This lesson follows a nanobody against a target, the DUF3224 domain-containing protein from Streptomycetaceae.

Target sequence: MNRHVTGTFTFASWEENTSAEAEGGAKLGRASVANTFTGAVEAAGAVEYALVYTSPTEGVFCGYEHLTGSVEGRAGAFVIEHRGRFSGDTVHCALTVVPGSGSGELAGITGGGSFIARQGEPTTTYALDYHLG
Starting nanobody sequence: EVQLVESGGGLVQPGGSLRLSCAASGRTSDILTMGWFRQAPGQEREFVALINLIVEMTDYSDSAKGRFTISRDNAKNTVYLQMNSLKPEDTGVYFCAARTYLIGSKTYWGQGTQVTVSS

In silico complex, binder last:
Amino acid sequence: MNRHVTGTFTFASWEENTSAEAEGGAKLGRASVANTFTGAVEAAGAVEYALVYTSPTEGVFCGYEHLTGSVEGRAGAFVIEHRGRFSGDTVHCALTVVPGSGSGELAGITGGGSFIARQGEPTTTYALDYHLG
Amino acid sequence: EVQLVESGGGLVQPGGSLRLSCAASGRTSDILTMGWFRQAPGQEREFVALINLIVEMTDYSDSAKGRFTISRDNAKNTVYLQMNSLKPEDTGVYFCAARTYLIGSKTYWGQGTQVTVSS
């Protein structure tokens, strides 16, 4: 049975540095971010991002986030892949649950989702479509 | 929180130069980008120049290209705007802005410094 749920997250810490020197236009970054999820997902998240900047405020990123807590009351842990882009004041990100990453009551979780983050909004709304069983 | 203090504004003749400074304090390790915007009376703030402090990329408005240069000190706490070949159209209040991380981003603004270009 597929479930469509929503919630918010905020970061608790964000460490970002350049990851490699490159001549020319695009530059590489990396970030380690701790998140707090509320709503349908109640969890602590830890994500590692790899980022490509094509201008000071434009680029793409990807990463993997380990979540520990619960989804609609089911306790466990799982991993989501982030794949996104940023332009100006807006971030768009697709999320994919990594198959086989679930544990506890979340064993076997699959699914995906998204978020959009905008400048000036301290919390970010996510949507998640997931399946258990 | 981040606090920004601009300085270096003033009155200058057309064709002259000014260097603006923006000193950041507070949680400065949270800053991803810093930049300059300007506003003439009765107009919207307009973008002038931007620098990403992590990857050291810069960007400029069309009106600033070739005349203005944004730079920073090694500690990444202060940015500068070197303004050359100033024109009366550059007159306005110049605001420093600092923007934090990509997600959950906040923008902080300084109080502004007046630049007046006139004979």

Every structure and every change in binding described here is computed, not measured, and residues are numbered sequentially along each chain.

Q: The first trial makes two mutations in the starting design, which serves as the baseline: V to L at position 55, in CDR2, and Y to D at position 101, in CDR3. V55 packs against the target's K27 and Y53. Y101 lies against the target's F11 and W14, and its side chain hydrogen-bonds to W14's backbone. Describe how the double variant binds the target compared with the baseline.

A: It is predicted to bind far more weakly, so the baseline stays. The model finds no trustworthy placement for either new side chain. A likely factor is D101, which would put a negative charge where an aromatic ring meets two others, but the trial can't separate the two mutations.

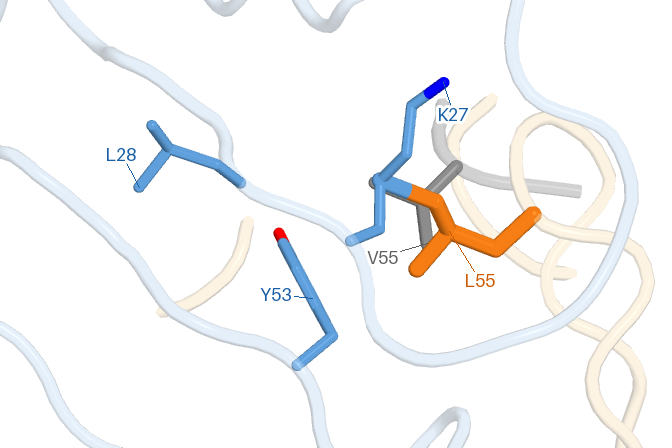
V to L at position 55 (old side chain gray, new one orange) near the target's K27, L28 and Y53 (blue). The close-ups each come from a single predicted structure, whose polar contacts are dashed; the text follows the consensus of the predictions, so the two can differ.

Q: The next trial returns to the starting design and pairs Y to H at position 101 with G to S at position 104, both in CDR3. Y101 has the contacts just described. G104, with no side chain, only grazes the target's F11, E121, P122 and T124. Do these mutations reduce the binder's affinity for the target?

A: No, the predicted affinity seems steady, and the baseline is kept. H101 still packs on F11 and W14 but loses the hydrogen bond to W14's backbone. S104 gains hydrogen bonds to T10 and to P122's backbone, and packs on F11. Perhaps the gains and the loss offset each other.

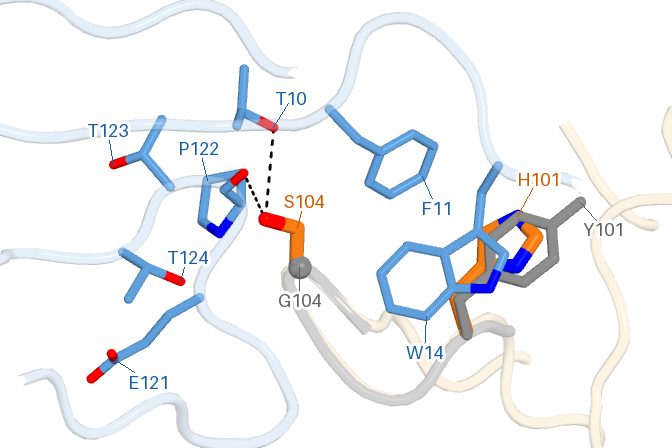
Y to H at position 101 and G to S at position 104, with the target's T10, F11, W14, E121, P122, T123 and T124.

Q: Still from the starting design, this trial combines T to V at position 33 in CDR1, Y to H at position 101, and L to I at position 102 in CDR3. T33 has only slight contact with the target's P56 and T57. Y101 touches F11 and W14, while L102 packs on W14 and F86. How would the three mutations change the binder's engagement with the target?

A: They are predicted to strengthen it, and all three are carried into a new baseline. V33 now packs on T57, H101 keeps F11 and W14, and I102 adds F61 to its contacts. S105 also gains a hydrogen bond to the target's Q119, while I103 loses A117. The extra nonpolar contact may help, though no single mutation can be credited.

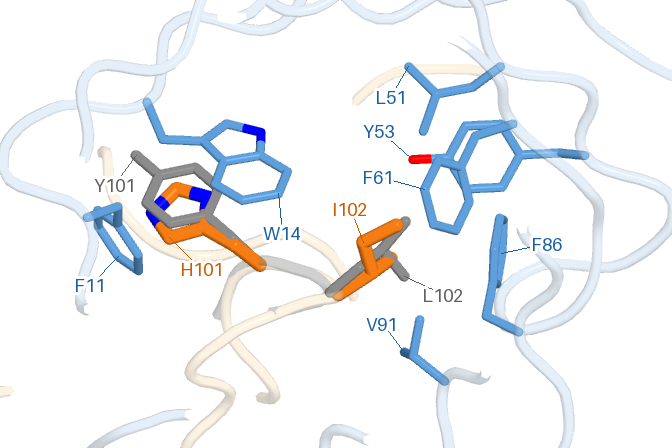
Y to H at position 101 and L to I at position 102, with the target's F11, W14, L51, Y53, F61, F86 and V91.

Q: On this new baseline, the trial makes I to P at position 51 and M to L at position 57, both in CDR2, and I to A at position 103 in CDR3. I51 just reaches the target's P56. M57 spans K27, Y53, T54, S55 and P56. I103 sits among F9, W14, Y49, V91 and F115. Describe how the triple variant binds compared with the baseline.

A: It is predicted to bind far more weakly, and none of the mutations is kept. No dependable pose emerges, so there are no new contacts to read. Alanine is much smaller than isoleucine and would probably leave the hydrophobic pocket underfilled, but the other two mutations may matter as well.

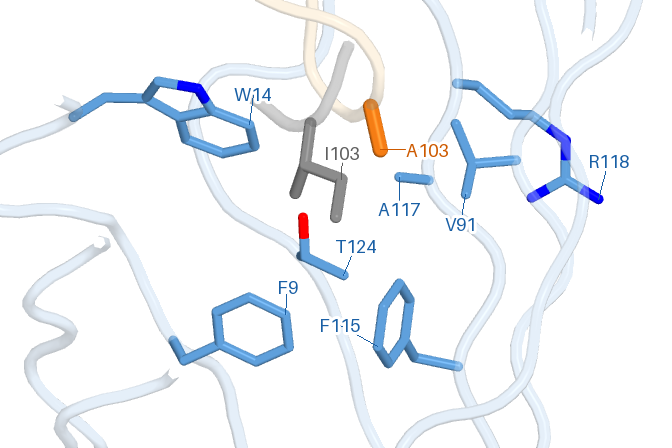
I to A at position 103, laid onto the earlier design's pose, with the target's F9, W14, V91, F115, A117, R118 and T124.

Q: Two CDR3 mutations come next: I to R at position 102 and S to M at position 105. I102 packs on the target's W14, F61 and F86. S105 hydrogen-bonds to Q119 and pairs backbone to backbone with G120. Do they reduce the binder's affinity for the target?

A: Yes, the predicted affinity drops sharply, and the baseline stands. R102 keeps only a trace of contact with W14. M105 packs on D89 and Q119 but loses both of the serine's hydrogen-bonding links. A charged arginine is probably a poor match for this aromatic surface, though M105 shares the blame to an unknown degree.

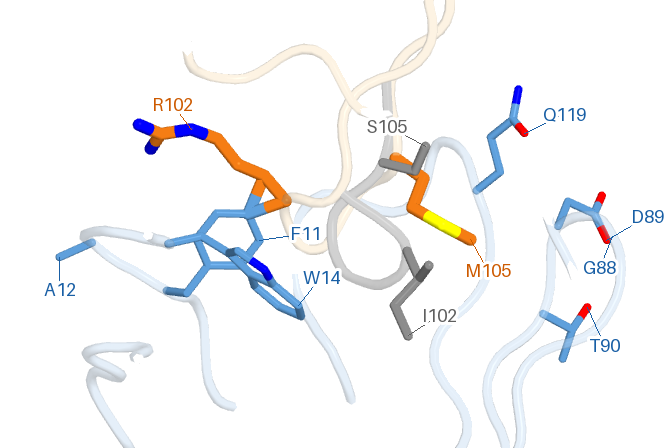
I to R at position 102 and S to M at position 105, with the old binder laid onto the new pose, near the target's F11, A12, W14, G88, D89, T90 and Q119.

Q: This trial pairs R to Q at position 99 with I to F at position 103, both in CDR3. R99 hydrogen-bonds to the target's Q119 and to G88's backbone, and also packs on Q119. I103 fills the pocket formed by F9, W14, Y49, V91 and F115. How would the pair change the binder's engagement with the target?

A: It is predicted to weaken it greatly, so neither mutation is adopted. Q99 keeps the hydrogen bond to Q119 but not the one to G88. F103 gains F11 and F61 yet gives up F9, while I102 loses F61 and S105 loses its hydrogen bond to Q119. The bulkier ring may be displacing its neighbors, which would explain why more contacts at one position don't help.

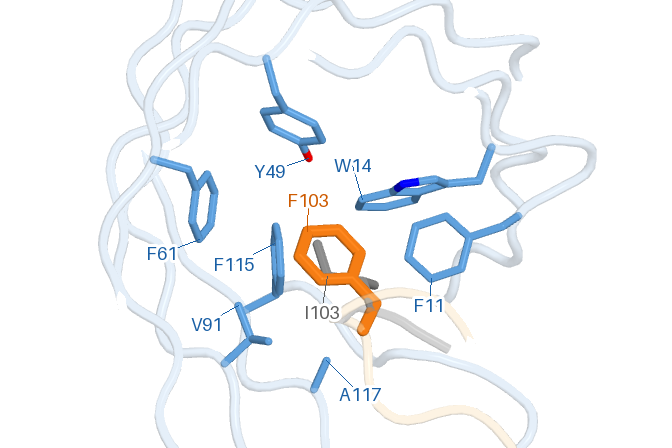
I to F at position 103, with the target's F11, W14, Y49, F61, V91, F115 and A117.

Q: Attention moves to CDR2, with I to L at position 51 and I to D at position 54. I51 has only marginal contact with the target's P56, while I54 packs on E16 and N17. Describe how this variant binds the target compared with the baseline.

A: It is predicted to bind far more weakly, and the baseline is unchanged. The modelled complex is too uncertain to show where either side chain goes. D54 would bring a negative charge close to the acidic E16, which is a plausible problem, but the trial doesn't isolate it.

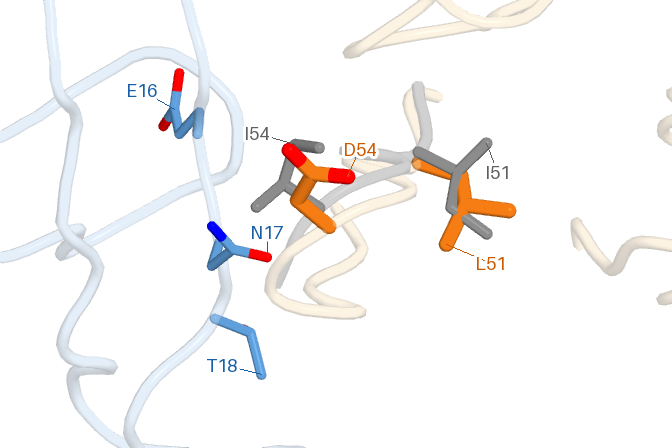
I to L at position 51 and I to D at position 54, with the target's E16, N17 and T18.

Q: Here three mutations arrive together: I to N at position 54 and M to V at position 57 in CDR2, and H to I at position 101 in CDR3. I54 packs on the target's E16 and N17, M57 runs along K27, Y53, T54, S55 and P56, and H101 rests on F11 and W14. Do they reduce the binder's affinity for the target?

A: Yes, the predicted affinity falls a long way, and all three are dropped. Again the model commits to no binding pose. Valine is shorter than methionine and probably can't span the same stretch of target, but any of the three could be responsible.

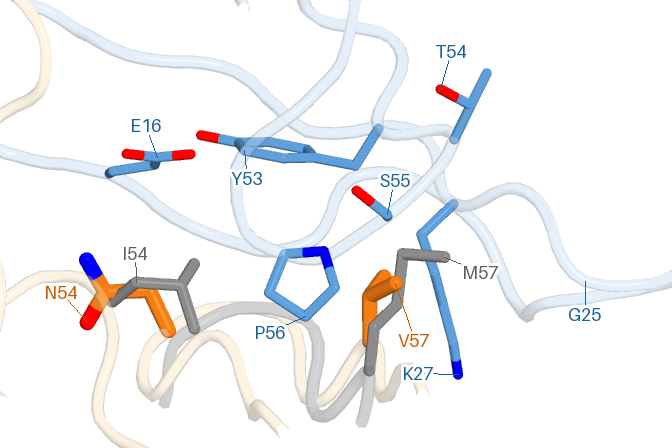
I to N at position 54 and M to V at position 57, with the target's E16, G25, K27, Y53, T54, S55 and P56.

Q: A single mutation follows: G to Q at position 104, in CDR3. G104 still does little more than graze the target's F11, E121, P122 and T124. How would the change alter the binder's engagement with the target?

A: It is predicted to strengthen it, and Q104 joins the baseline. Its side chain hydrogen-bonds to the backbones of F9 and F11 and to T124, and packs on T10, F11, P122 and T123. R99 loses its packing on Q119, and I103 loses Y49. The likely reason is that a long polar side chain supplies hydrogen bonds that glycine, having no side chain, cannot.

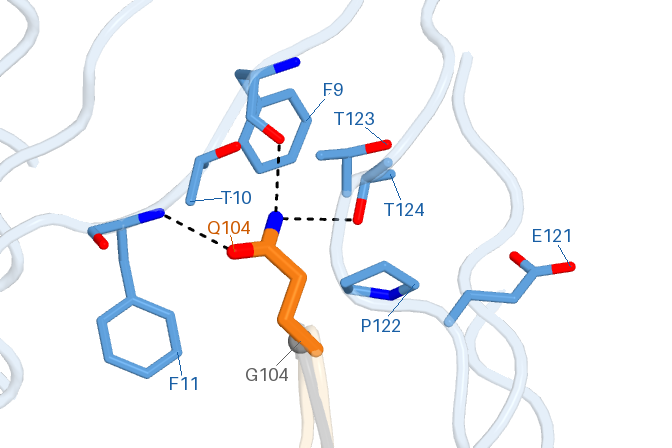
G to Q at position 104, with the target's F9, T10, F11, E121, P122, T123 and T124.

Q: With Q104 in place, the trial makes N to H at position 52 in CDR2 and S to M at position 105 in CDR3. N52 packs on the target's P56, and its side chain hydrogen-bonds to P56's backbone. S105 pairs backbone to backbone with G120. Describe how the variant binds compared with the baseline.

A: It is predicted to bind far more weakly, so both mutations are set aside. H52 packs on Y53 and P56 and hydrogen-bonds to Y53, but no longer to P56's backbone. M105 packs on D89, T90, R118 and Q119 without the pairing to G120. Elsewhere, I103 loses V91 and Q104 loses P122. The lost backbone links probably outweigh the new packing.

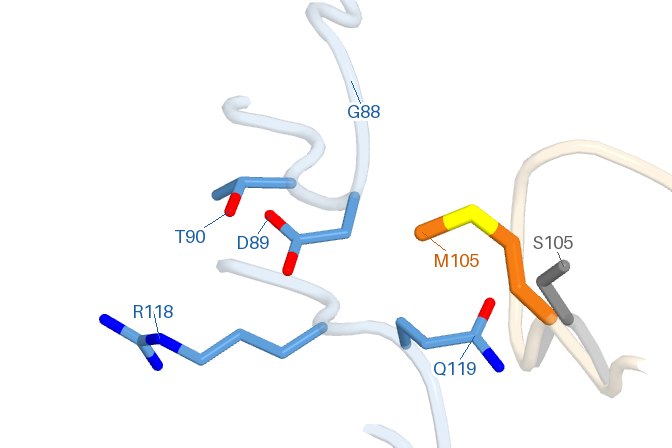
S to M at position 105, with the target's G88, D89, T90, R118 and Q119.

Q: This trial joins N to S at position 52 in CDR2 with R to N at position 99 and H to Y at position 101 in CDR3. N52 has the P56 contacts just described, R99 hydrogen-bonds to G88's backbone, and H101 packs on F11 and W14. Do the mutations reduce the binder's affinity for the target?

A: Yes, the predicted affinity falls heavily, and the baseline holds. The model offers no pose worth interpreting. Y101 is the residue the starting design carried, so it seems a less likely culprit. Asparagine at 99 is shorter than arginine and uncharged, which may cost contact, but that remains a guess.

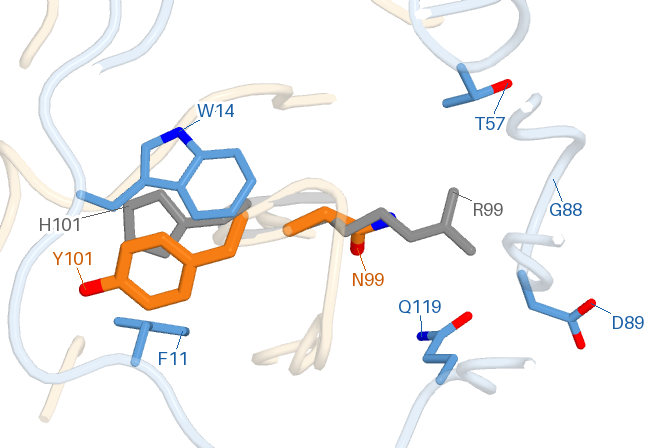
R to N at position 99 and H to Y at position 101, with the target's F11, W14, T57, G88, D89 and Q119.

Q: V to L at position 55 in CDR2 returns, this time alone. V55 packs on the target's K27 and Y53. How would it change the binder's engagement with the target?

A: It is predicted to weaken it greatly, and V55 remains. Locally the contacts look richer: L55 packs on T18, K27 and Y53, and its backbone hydrogen-bonds to K27. But I102 loses F61 and I103 loses F9. The larger side chain may shift the binder enough to disturb CDR3.

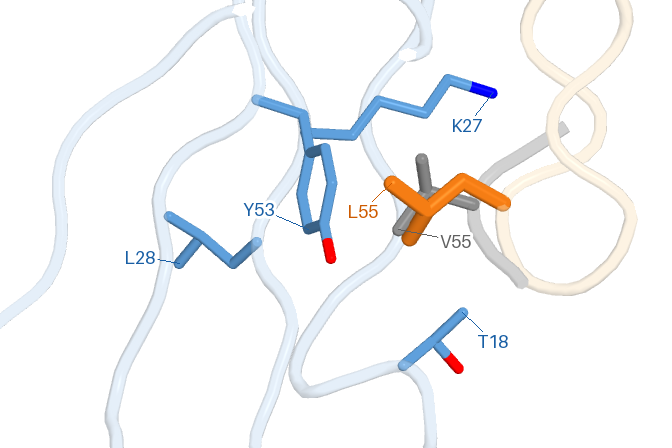
V to L at position 55, with the target's T18, K27, L28 and Y53.

Q: Another mutation is tried alone: S to Y at position 105, in CDR3. S105 pairs backbone to backbone with the target's G120. Describe how the variant binds the target compared with the baseline.

A: It is predicted to bind more weakly, and the serine is retained. Y105 packs on Q119, but the pairing with G120 disappears. R99 gains contact with T57, while I103 loses F9. A bulky side chain here probably interferes with the close approach of the two backbones.

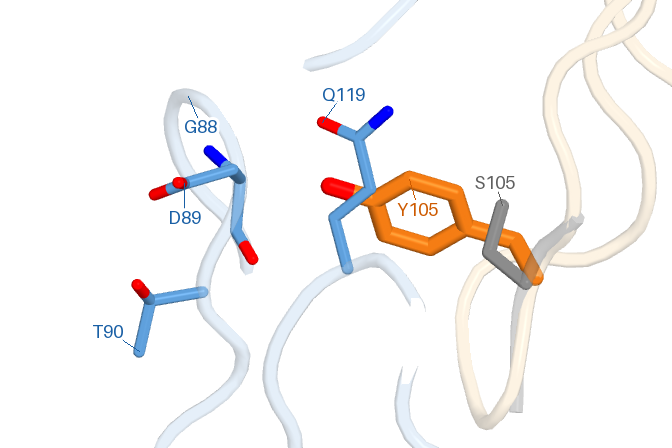
S to Y at position 105, with the target's G88, D89, T90 and Q119.

Q: Two CDR2 mutations are now combined: L to W at position 50 and N to V at position 52. L50 packs on the target's P56, as does N52, whose side chain also hydrogen-bonds to P56's backbone. Do they reduce the binder's affinity for the target?

A: Yes, the predicted affinity seems to drop by a large margin, and neither is carried forward. The model can't place the new residues with confidence. Valine's side chain cannot form the hydrogen bond that asparagine makes, a probable cost, though tryptophan's extra bulk may also contribute.

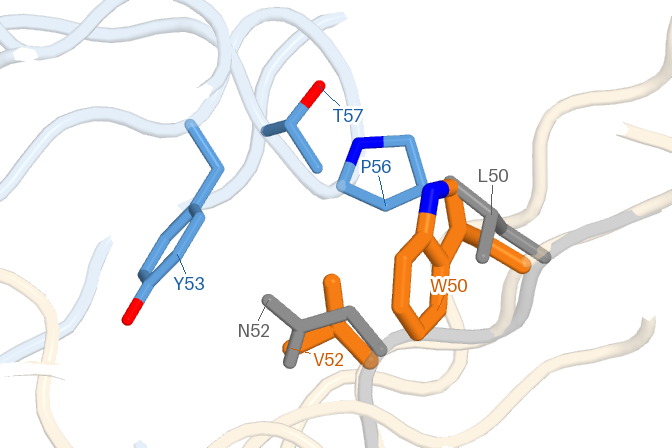
L to W at position 50 and N to V at position 52, with the target's Y53, P56 and T57.

Q: In CDR1, the trial makes only L to M at position 32. L32 packs on the target's Y53. How would this change the binder's engagement with the target?

A: It is predicted to weaken it greatly, so L32 stays. M32 packs on E16 instead of Y53. I102 moves onto Y53 and leaves W14 and F61, while I103 gains Y49 and F61 but loses F9. The longer, more flexible methionine seems to unsettle the neighboring hydrophobic contacts.

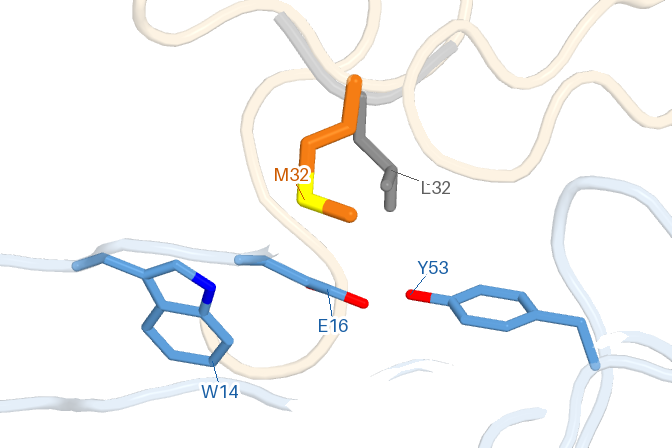
L to M at position 32, with the target's W14, E16 and Y53.

Q: This trial pairs D to Q at position 59 in CDR2 with K to M at position 106 in CDR3. D59 packs on the target's P56, and K106 hardly meets Q119. Describe how the variant binds the target compared with the baseline.

A: It is predicted to bind more tightly, and both mutations are carried forward. Q59 keeps its packing on P56, while M106 packs on G120 and P122. V33 also gains P56, M57 gains A26, and the backbone of S105 gains a hydrogen bond to Q119. Nonpolar methionine probably suits this spot better than charged lysine, but the share owed to Q59 is unknown.

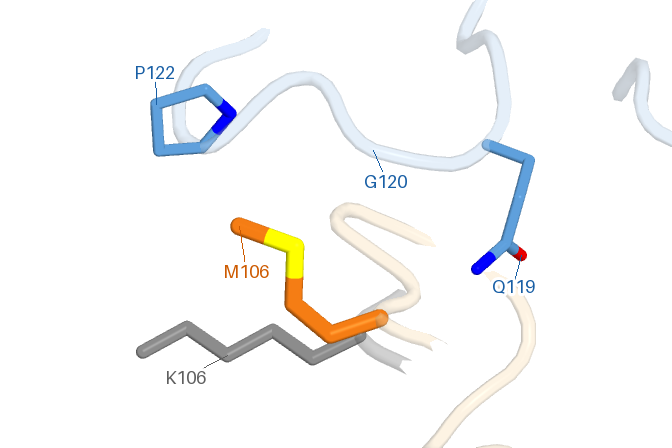
K to M at position 106, with the target's Q119, G120 and P122.

This last variant is the best design overall, predicted to bind far more tightly than the starting one. It carries V33, Q59, H101, I102, Q104 and M106.

Final nanobody sequence: EVQLVESGGGLVQPGGSLRLSCAASGRTSDILVMGWFRQAPGQEREFVALINLIVEMTQYSDSAKGRFTISRDNAKNTVYLQMNSLKPEDTGVYFCAARTHIIQSMTYWGQGTQVTVSS

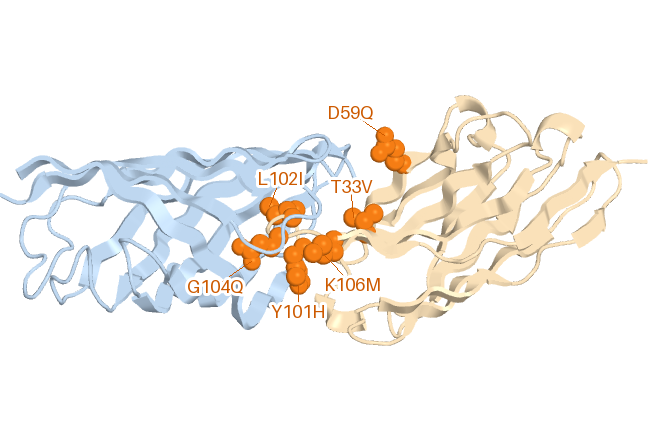
The whole final complex, with the target pale blue, the binder pale orange and the side chains that differ from the start shown as orange spheres.

What does this target want from a binder? At its aromatic and hydrophobic surface, the predictions favor isoleucine at 102 and 103, reaching W14, F61, F86, F9, Y49, V91 and F115. Arginine at 102, and alanine or phenylalanine at 103, appear only in losing combinations, so avoiding them is sensible but not proven. Position 101 accepts histidine or tyrosine against F11 and W14; aspartate and isoleucine appear only in combinations that fare badly.

At the target's 119 to 124 stretch, the clearest gain is a long polar side chain at 104: glutamine improves the prediction on its own. Position 105 favors a small serine that keeps its backbone pairing with G120; tyrosine alone weakens the prediction, and methionine fails in both pairings. Methionine at 106 looks helpful, though it is tested only alongside Q59.

Around P56, the predictions favor keeping L50 and N52, the latter for its hydrogen bond to the backbone. L32 and V55 are the firmest warnings, since even the modest swaps to methionine and leucine, each made alone, cost a great deal. I54 and M57 are best left as they are, with less certainty because their replacements always come in company. The same caution applies to R99, which in the final model reaches G88, Q119 and the oppositely charged D89. Above all, a new contact is worth little if it disturbs the contacts around it.